# Substitutions in a minibinder for a deazaflavin-dependent oxidoreductase

The target is a nitroreductase family deazaflavin-dependent oxidoreductase from the Terrabacteria group.

Target sequence: MLNNHHTLEAGKHFSSDAQVSPDCVTPATKGSGCGWASIERTFKEGEWFLVSDWNKEIVEEFRGNKGIVGGRFEGKPVLLMTTTGAKSGQHRINPAMYLGEGERIMVFATKGGAPTNPDWYHNLVANPLVTVEVGEETFEATAAILAGEERDRVYARQAELYPQFKEYEEKTTRTIPVVELTRQS

Starting binder sequence: QFPYGSPETEWFLRPNKDGTVDLKISYKGREEIFHNMTLAEILMEKSDKLSENVRQTIEFMAEQ

Predicted complex (target, then binder):
């Protein structure tokens, strides 16, 4: 039973038995170092949580944990992209899962399989210049929409790594856009 | 009447046992509440009642 793992859920909820490092004053979560404010602490059944607090916790965890977001995103590659709102002109920090292939970085306009494209996709079409944070790096990139066979290949690769991406494309008739973020030279 | 673009407007989610959520929109003590929605339904049916930041956040939540 090597490498073929059938855990109950991707990422168990954190319990408090992890070792405490010198930089942590609260019980550390399993598999993670410090007890950064876990996204799971704000998503409790029956309790209201403020959507902006959830977003802030994601961004703070990413930046305070070398680009790693725990909880339900544990082990998943996440980046932050700062886009310009197509209508407002305001900068928006948008976390997203990404696929890395060498120097190439791709993001997926899945919107959970919804029938329309997400706002960040429309923002990138209107203004393709974005600031990207990956790991501890911050850089400027240009967004380009992949097309044809290359789009299909990249999406299939993501769905191979993360089966929920297959479910997203099955839920909708739209062709889910794949956007490449290319470092400005 | 709700100024969905105002910095004083706030959006709350409450998870339900069945995997849906409730959405609450609050402005200066006034509330609108929508019950038992999936994140996808919120994005489709209540989009005009969300700020850009809130839509973006819910879109990322839905990627799980």
């Amino acid at each position: 039973m090597l490498n073929n793992h059938h855990t109950l859920e991707a990422g168990k909820h954190f319990s408090s038995d992890a070792q405490v490092s010198p930089d942590c004053v609260t019980p550390a979560t399993k598999g993670s170092g410090c007890g950064w404010a876990s996204i799971e602490r704000t998503f409790k059944e029956g309790e209201w949580f403020l959507v902006s607090d959830w977003n802030k916790e994601i961004v703070e965890e990413f930046r305070g944990n070398k680009g790693i977001v725990g909880g339900r995103f544990e082990g998943k590659p996440v980046l932050l992209m700062t886009t310009t709102g197509a209508k407002s002109g305001q900068h928006r920090i948008n976390p997203a899962m990404y696929l890395g292939e060498g120097e190439r970085i791709m993001v997926f306009a899945t919107k959970g399989g919804a029938p329309t494209n997400p706002d960040w996709y429309h923002n990138l079409v209107a203004n393709p210049l974005v600031t990207v944070e990956v790991g501890e790096e911050t850089f400027e990139a240009t967004a380009a929409i992949l097309a044809g066979e290359e789009r299909d290949r990249v999406y299939a690769r993501q769905a191979e790594l993360y089966p929920q991406f297959k479910e997203y494309e099955e839920k909708t008739t739209r062709t889910i856009p794949v956007v490449e973020l290319t470092r400005q030279s | 009447q709700f100024p969905y673009g105002s910095p004083e407007t706030e959006w709350f989610l409450r998870p339900n046992k069945d995997g849906t959520v409730d959405l609450k929109i609050s402005y200066k003590g006034r509330e609108e509440i929508f019950h038992n929605m999936t994140l996808a339904e919120i994005l489709m049916e209540k989009s005009d009642k969300l700020s850009e930041n809130v839509r973006q956040t819910i879109e990322f939540m839905a990627e799980q």

All structures here are computed, so every effect on binding is a prediction rather than a measurement.

## Trp11→His

Q: Binder Trp11, in the first strand, touches target Val51 and shares a backbone hydrogen bond with it. What does the smaller histidine do?

A: Predicted binding is essentially unchanged, and the starting design remains the parent sequence. Histidine keeps both contacts, suggesting that the large indole ring is dispensable.

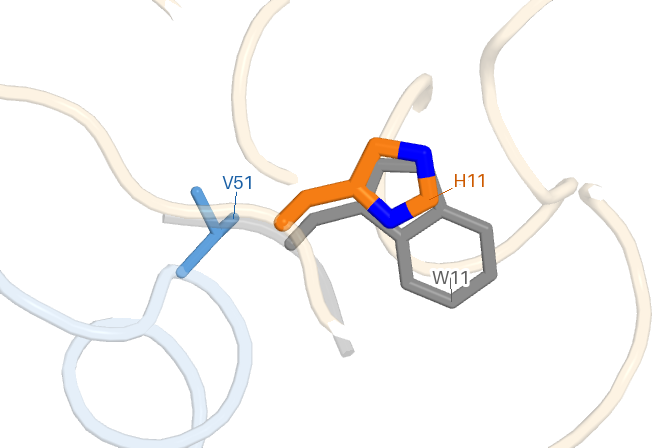
Trp11→His beside target Val51, with the old side chain gray, the new one orange and the target blue. In every panel, a dashed line is a polar contact in that particular model; the description keeps to bonds found in a majority of the models.

## Phe60→Trp

Q: Binder Phe60, in the second helix, sits among target Trp54, Ile58, Phe73, Val78, Pro95 and Ala96. How does tryptophan fare in this hydrophobic pocket?

A: Predicted binding is reduced. Tryptophan reaches target Asn94 but loses Ile58 and Val78, so the larger ring probably fits less well.

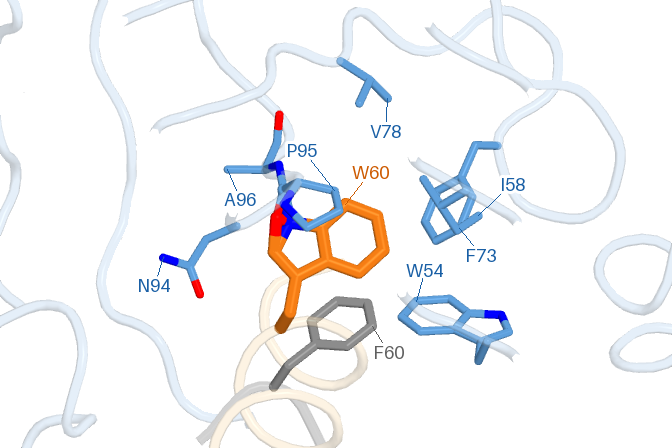
Phe60→Trp among target Trp54, Ile58, Phe73, Val78 and Asn94.

## Asn53→Gly

Q: Asn53, in the binder's second helix, rests against target Arg92. What happens with glycine?

A: The modelled interface deteriorates. Glycine hardly reaches Arg92, and binder Leu13 and Met61 lose their packing against target Phe49. Its flexibility may loosen the helix.

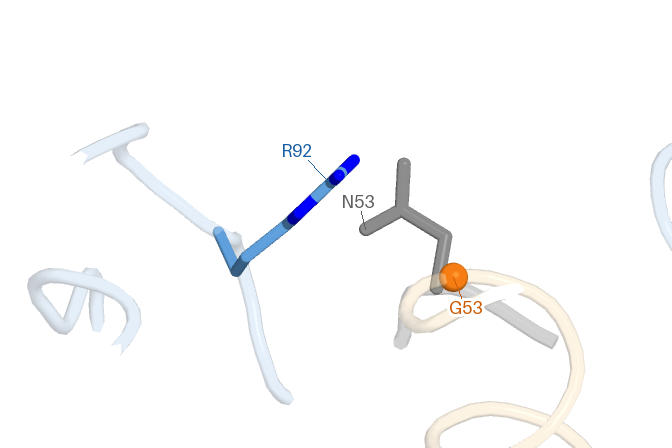
Asn53→Gly beside target Arg92.

## Leu13→Lys and Val54→Ile

Q: Leu13, in the binder's first strand, pairs backbones with target Phe49 and touches Phe49 and Val51. Binder Val54 meets Val51 from the second helix. What follows from lysine and isoleucine here?

A: Predicted binding is greatly reduced, and the candidate cannot be reliably placed on the target. A charge in this hydrophobic patch is a plausible cause, but neither substitution is isolated.

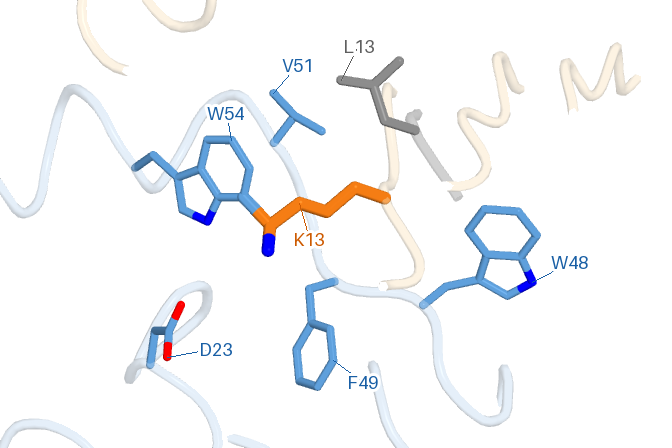
Leu13→Lys near target Trp48, Phe49, Val51 and Trp54.

## Asp22→Trp and Thr57→His

Q: Binder Asp22, in the second strand, touches target Trp48, while binder Thr57, in the second helix, contacts target Val51, Trp54 and Asn55. What if both become aromatic?

A: The modelled interface deteriorates sharply, leaving no dependable bound arrangement. Either ring might crowd the interface, but there are no reliable contacts to judge by.

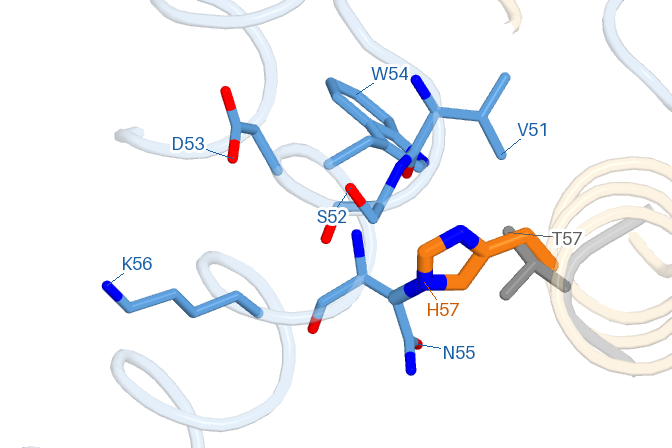
Thr57→His near target Val51, Trp54 and Asn55.

## Asn16→Tyr and Gln56→Asn

Q: Binder Asn16, in the first strand, grazes target Glu45. Binder Gln56, in the second helix, hydrogen-bonds to the backbone of target Ile93. What do tyrosine and a shorter amide bring?

A: Predicted binding is improved, and this candidate becomes the parent sequence. Asn56 packs against target Asn94 and hydrogen-bonds to it, whereas Tyr16 only brushes target Glu45 and Gly46. The shorter amide may suit the spacing here, although either substitution could be responsible.

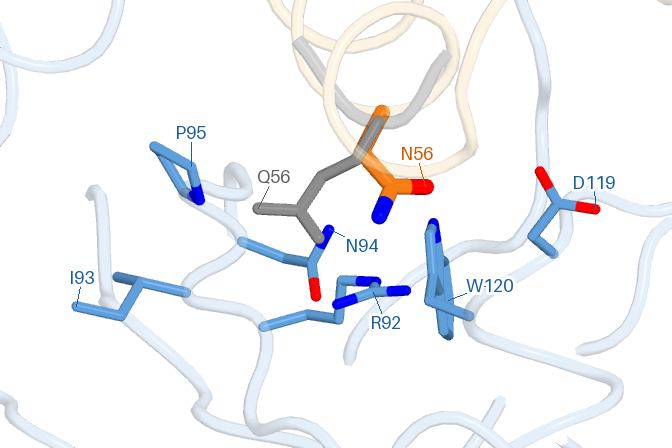
Gln56→Asn near target Ile93, Asn94 and Trp120.

## Phe60→Ala and Glu63→Asn

Q: Binder Phe60 fills the hydrophobic pocket, and Glu63, a helical turn later, hydrogen-bonds with target Met97, Gln164 and Tyr168. How do alanine and asparagine compare?

A: There is a large reduction in predicted binding. The binder shifts, Ala60 touches only target Trp54, and Asn63 bonds to target Phe108, Thr110 and Lys111. Emptying the pocket is probably costly, though the two effects cannot be separated.

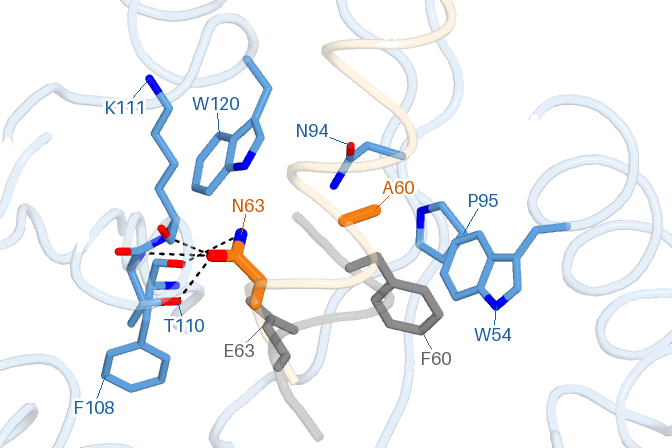
Phe60→Ala and Glu63→Asn near target Trp54, Phe108, Thr110 and Lys111.

## Arg55→Asn

Q: Arg55, in the binder's second helix, forms a salt bridge with target Asp119. What does neutral asparagine do?

A: The modelled interface improves, and the substitution is carried forward. Asn55 scarcely contacts Asp119, but binder Ser47 gains a hydrogen bond to target Lys111, and binder Phe60 regains target Ile58. The binder may settle better overall, though the local contacts do not explain why.

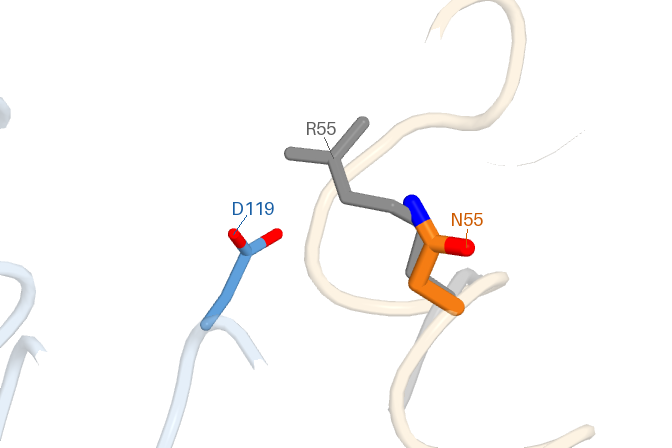
Arg55→Asn beside target Asp119.

## Leu13→Arg and Thr57→Val

Q: Binder Leu13 lies against target Phe49 and Val51. Binder Thr57 touches target Val51, Trp54 and Asn55, now hydrogen-bonding to Asn55 too. What happens with arginine and valine?

A: Predicted binding is much reduced. The binder shifts, Arg13 lies against target Gly46 and Trp48, and backbone pairing with target Phe49 and Val51 disappears. Val57 lacks the hydroxyl for hydrogen bonding. Disrupted strand pairing is a likely cause, and both substitutions may contribute.

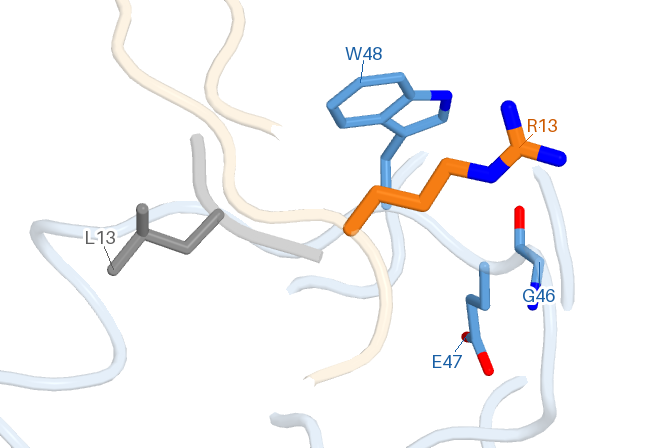
Leu13→Arg near target Gly46, Glu47 and Trp48, with the old binder overlaid on the new pose.

## Leu43→Lys

Q: Leu43, in the binder's first helix, leans on target Lys111. How does a lysine fare in its place?

A: The modelled interface deteriorates severely. The binder docks differently, and Lys43 finds no stable partner. Leucine probably suits the hydrocarbon stem of Lys111, whereas another positive charge may be repelled.

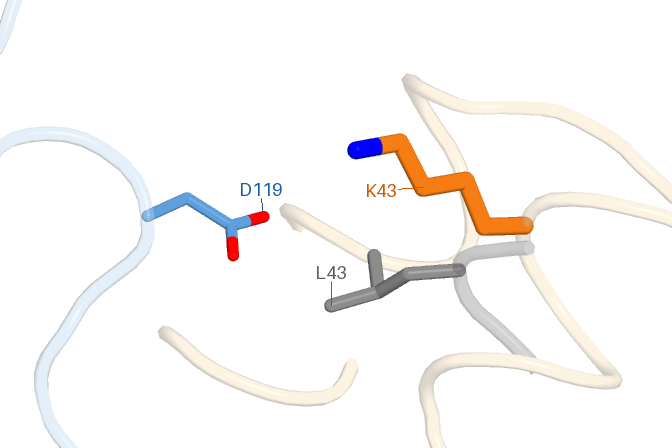
Leu43→Lys with target Asp119, the old binder overlaid on the new pose.

## Pro15→Thr and Glu63→Asp

Q: Binder Pro15, in the first strand, pairs backbones with target Gly46 and touches Phe49. Binder Glu63 hydrogen-bonds with target Met97 and Gln164. What do threonine and a shorter acid change?

A: Predicted binding is improved, and both enter the parent sequence. Thr15 keeps proline's contacts. Asp63 touches target Met97 and Tyr168, hydrogen-bonds to Tyr168, and bonds through its backbone to target Lys76 and Gln164. Threonine may suit the strand and aspartate the available space, but their shares are unknown.

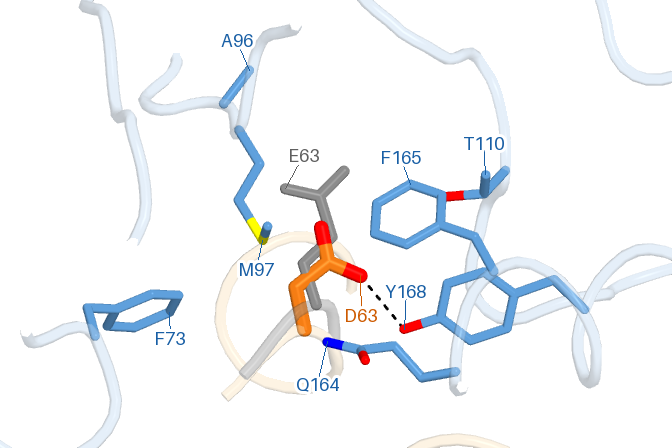
Glu63→Asp near target Met97, Gln164 and Tyr168.

## Leu13→Met and Arg14→Leu

Q: Binder Leu13 contacts target Phe49 and Val51, and its neighbour Arg14 lies along target Gly46, Glu47 and Trp48. What about methionine and leucine?

A: Predicted binding is strongly reduced. Met13 keeps the backbone bond but trades packing against target Phe49 for Trp54, while Leu14 retains arginine's partners. The binder shifts, and its Glu59 loses a hydrogen bond to target Lys111. Leucine's branched shape, arginine's charge or both may matter.

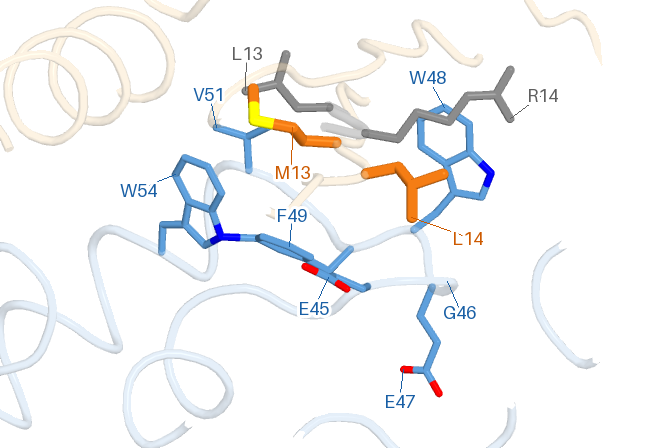
Leu13→Met and Arg14→Leu near target Glu47, Trp48, Phe49 and Trp54.

## Val54→Tyr and Phe60→Trp

Q: Binder Val54 touches target Val51, and binder Phe60 occupies the pocket. What if both grow?

A: The modelled interface deteriorates markedly. Tyr54 adds target Ser52 and Trp60 keeps the pocket contacts, but binder Asn56 loses its packing against target Asn94 and Trp120. The added bulk may disturb the helix's fit.

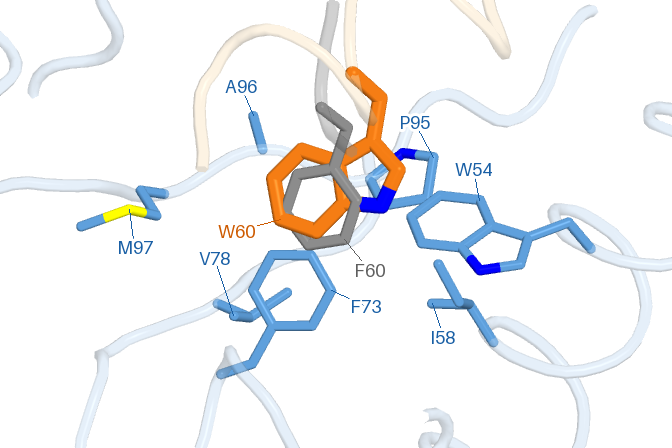
Phe60→Trp among target Trp54, Ile58, Phe73 and Val78.

## Thr15→Tyr

Q: Binder Thr15 bonds to the backbone of target Gly46 and touches Phe49. How does tyrosine compare?

A: Predicted binding is greatly reduced. Tyr15 keeps the backbone bond and reaches target Phe43 and Arg72, but leaves Phe49. Binder Met61 also loses Phe49, and binder Phe60 loses target Trp54, suggesting that the ring disturbs nearby hydrophobic packing.

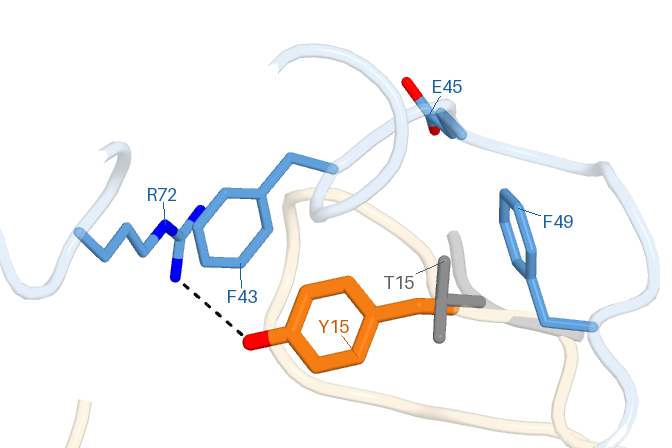
Thr15→Tyr near target Phe43, Phe49 and Arg72.

## Asp63→Asn

Q: Binder Asp63 engages target Lys76, Met97, Gln164 and Tyr168. What does its uncharged counterpart do?

A: Predicted binding is reduced. Asn63 keeps most partners and adds target Phe73, but loses the backbone bond to Lys76. The negative charge may help attract that lysine.

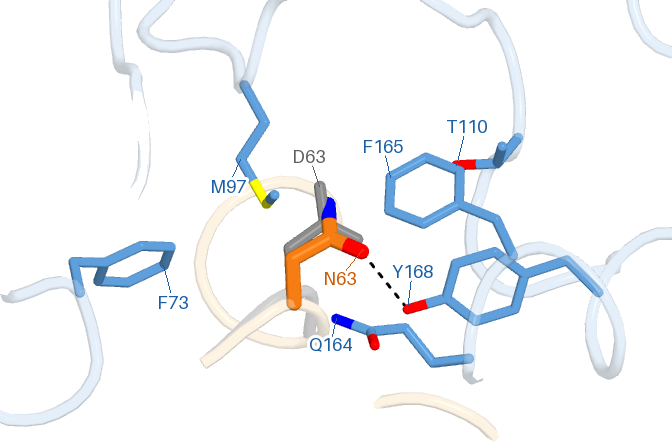
Asp63→Asn near target Phe73, Met97, Gln164 and Tyr168.

## Phe60→Trp in the current parent sequence

Q: Binder Phe60 still sits in the pocket around target Trp54 and Phe73, but its own helix now carries Asn55, Asn56 and Asp63. How does tryptophan alone fare here?

A: The modelled interface deteriorates steeply. Trp60 keeps every pocket partner, yet hydrogen bonds from binder Ser47 to target Lys111 and from binder Asn56 to target Asn94 vanish. Accommodating the larger ring seems to cost contacts elsewhere.

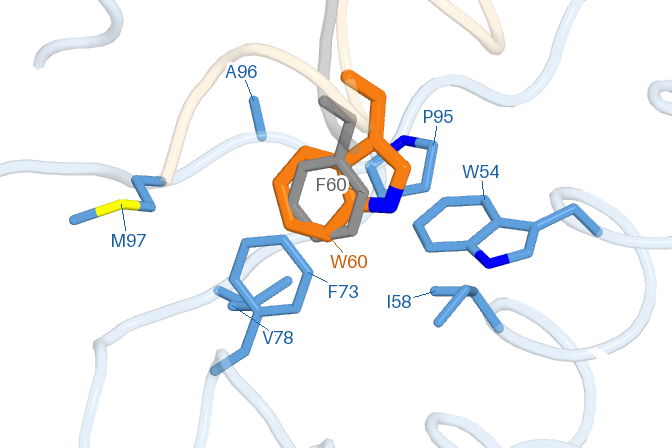
Phe60→Trp among target Trp54, Phe73, Pro95 and Ala96.

## What this target wants

The best candidate carries Pro15→Thr, Asn16→Tyr, Arg55→Asn, Gln56→Asn and Glu63→Asp. Its interface is modelled with confidence, and predicted binding is greatly improved over the start.

Final binder sequence: QFPYGSPETEWFLRTYKDGTVDLKISYKGREEIFHNMTLAEILMEKSDKLSENVNNTIEFMADQ

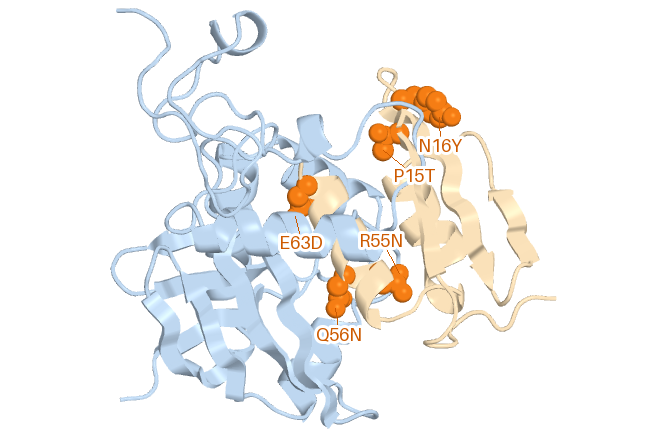
The final complex, with the target pale blue, the binder pale orange and the substituted side chains as orange spheres.

The predictions favor a binder strand that pairs with the backbone of target Gly46, Phe49 and Val51, with leucine at binder position 13 and a compact residue such as threonine at 15. Position 11 accepts tryptophan or histidine.

In the binder's helices, they favor phenylalanine at 60 for the hydrophobic pocket, leucine at 43 against target Lys111, and aspartate at 63 beside target Tyr168. Short, polar asparagines suit binder positions 53 and 55, and also 56 when paired with Tyr16.

The predictions disfavor glycine at binder position 53, lysine at 43, tyrosine at 15 and tryptophan at 60. Paired substitutions also caution against positive charge at 13 and bulky rings at 22, 54 or 57. A larger side chain can gain contacts of its own while the modelled interface as a whole deteriorates.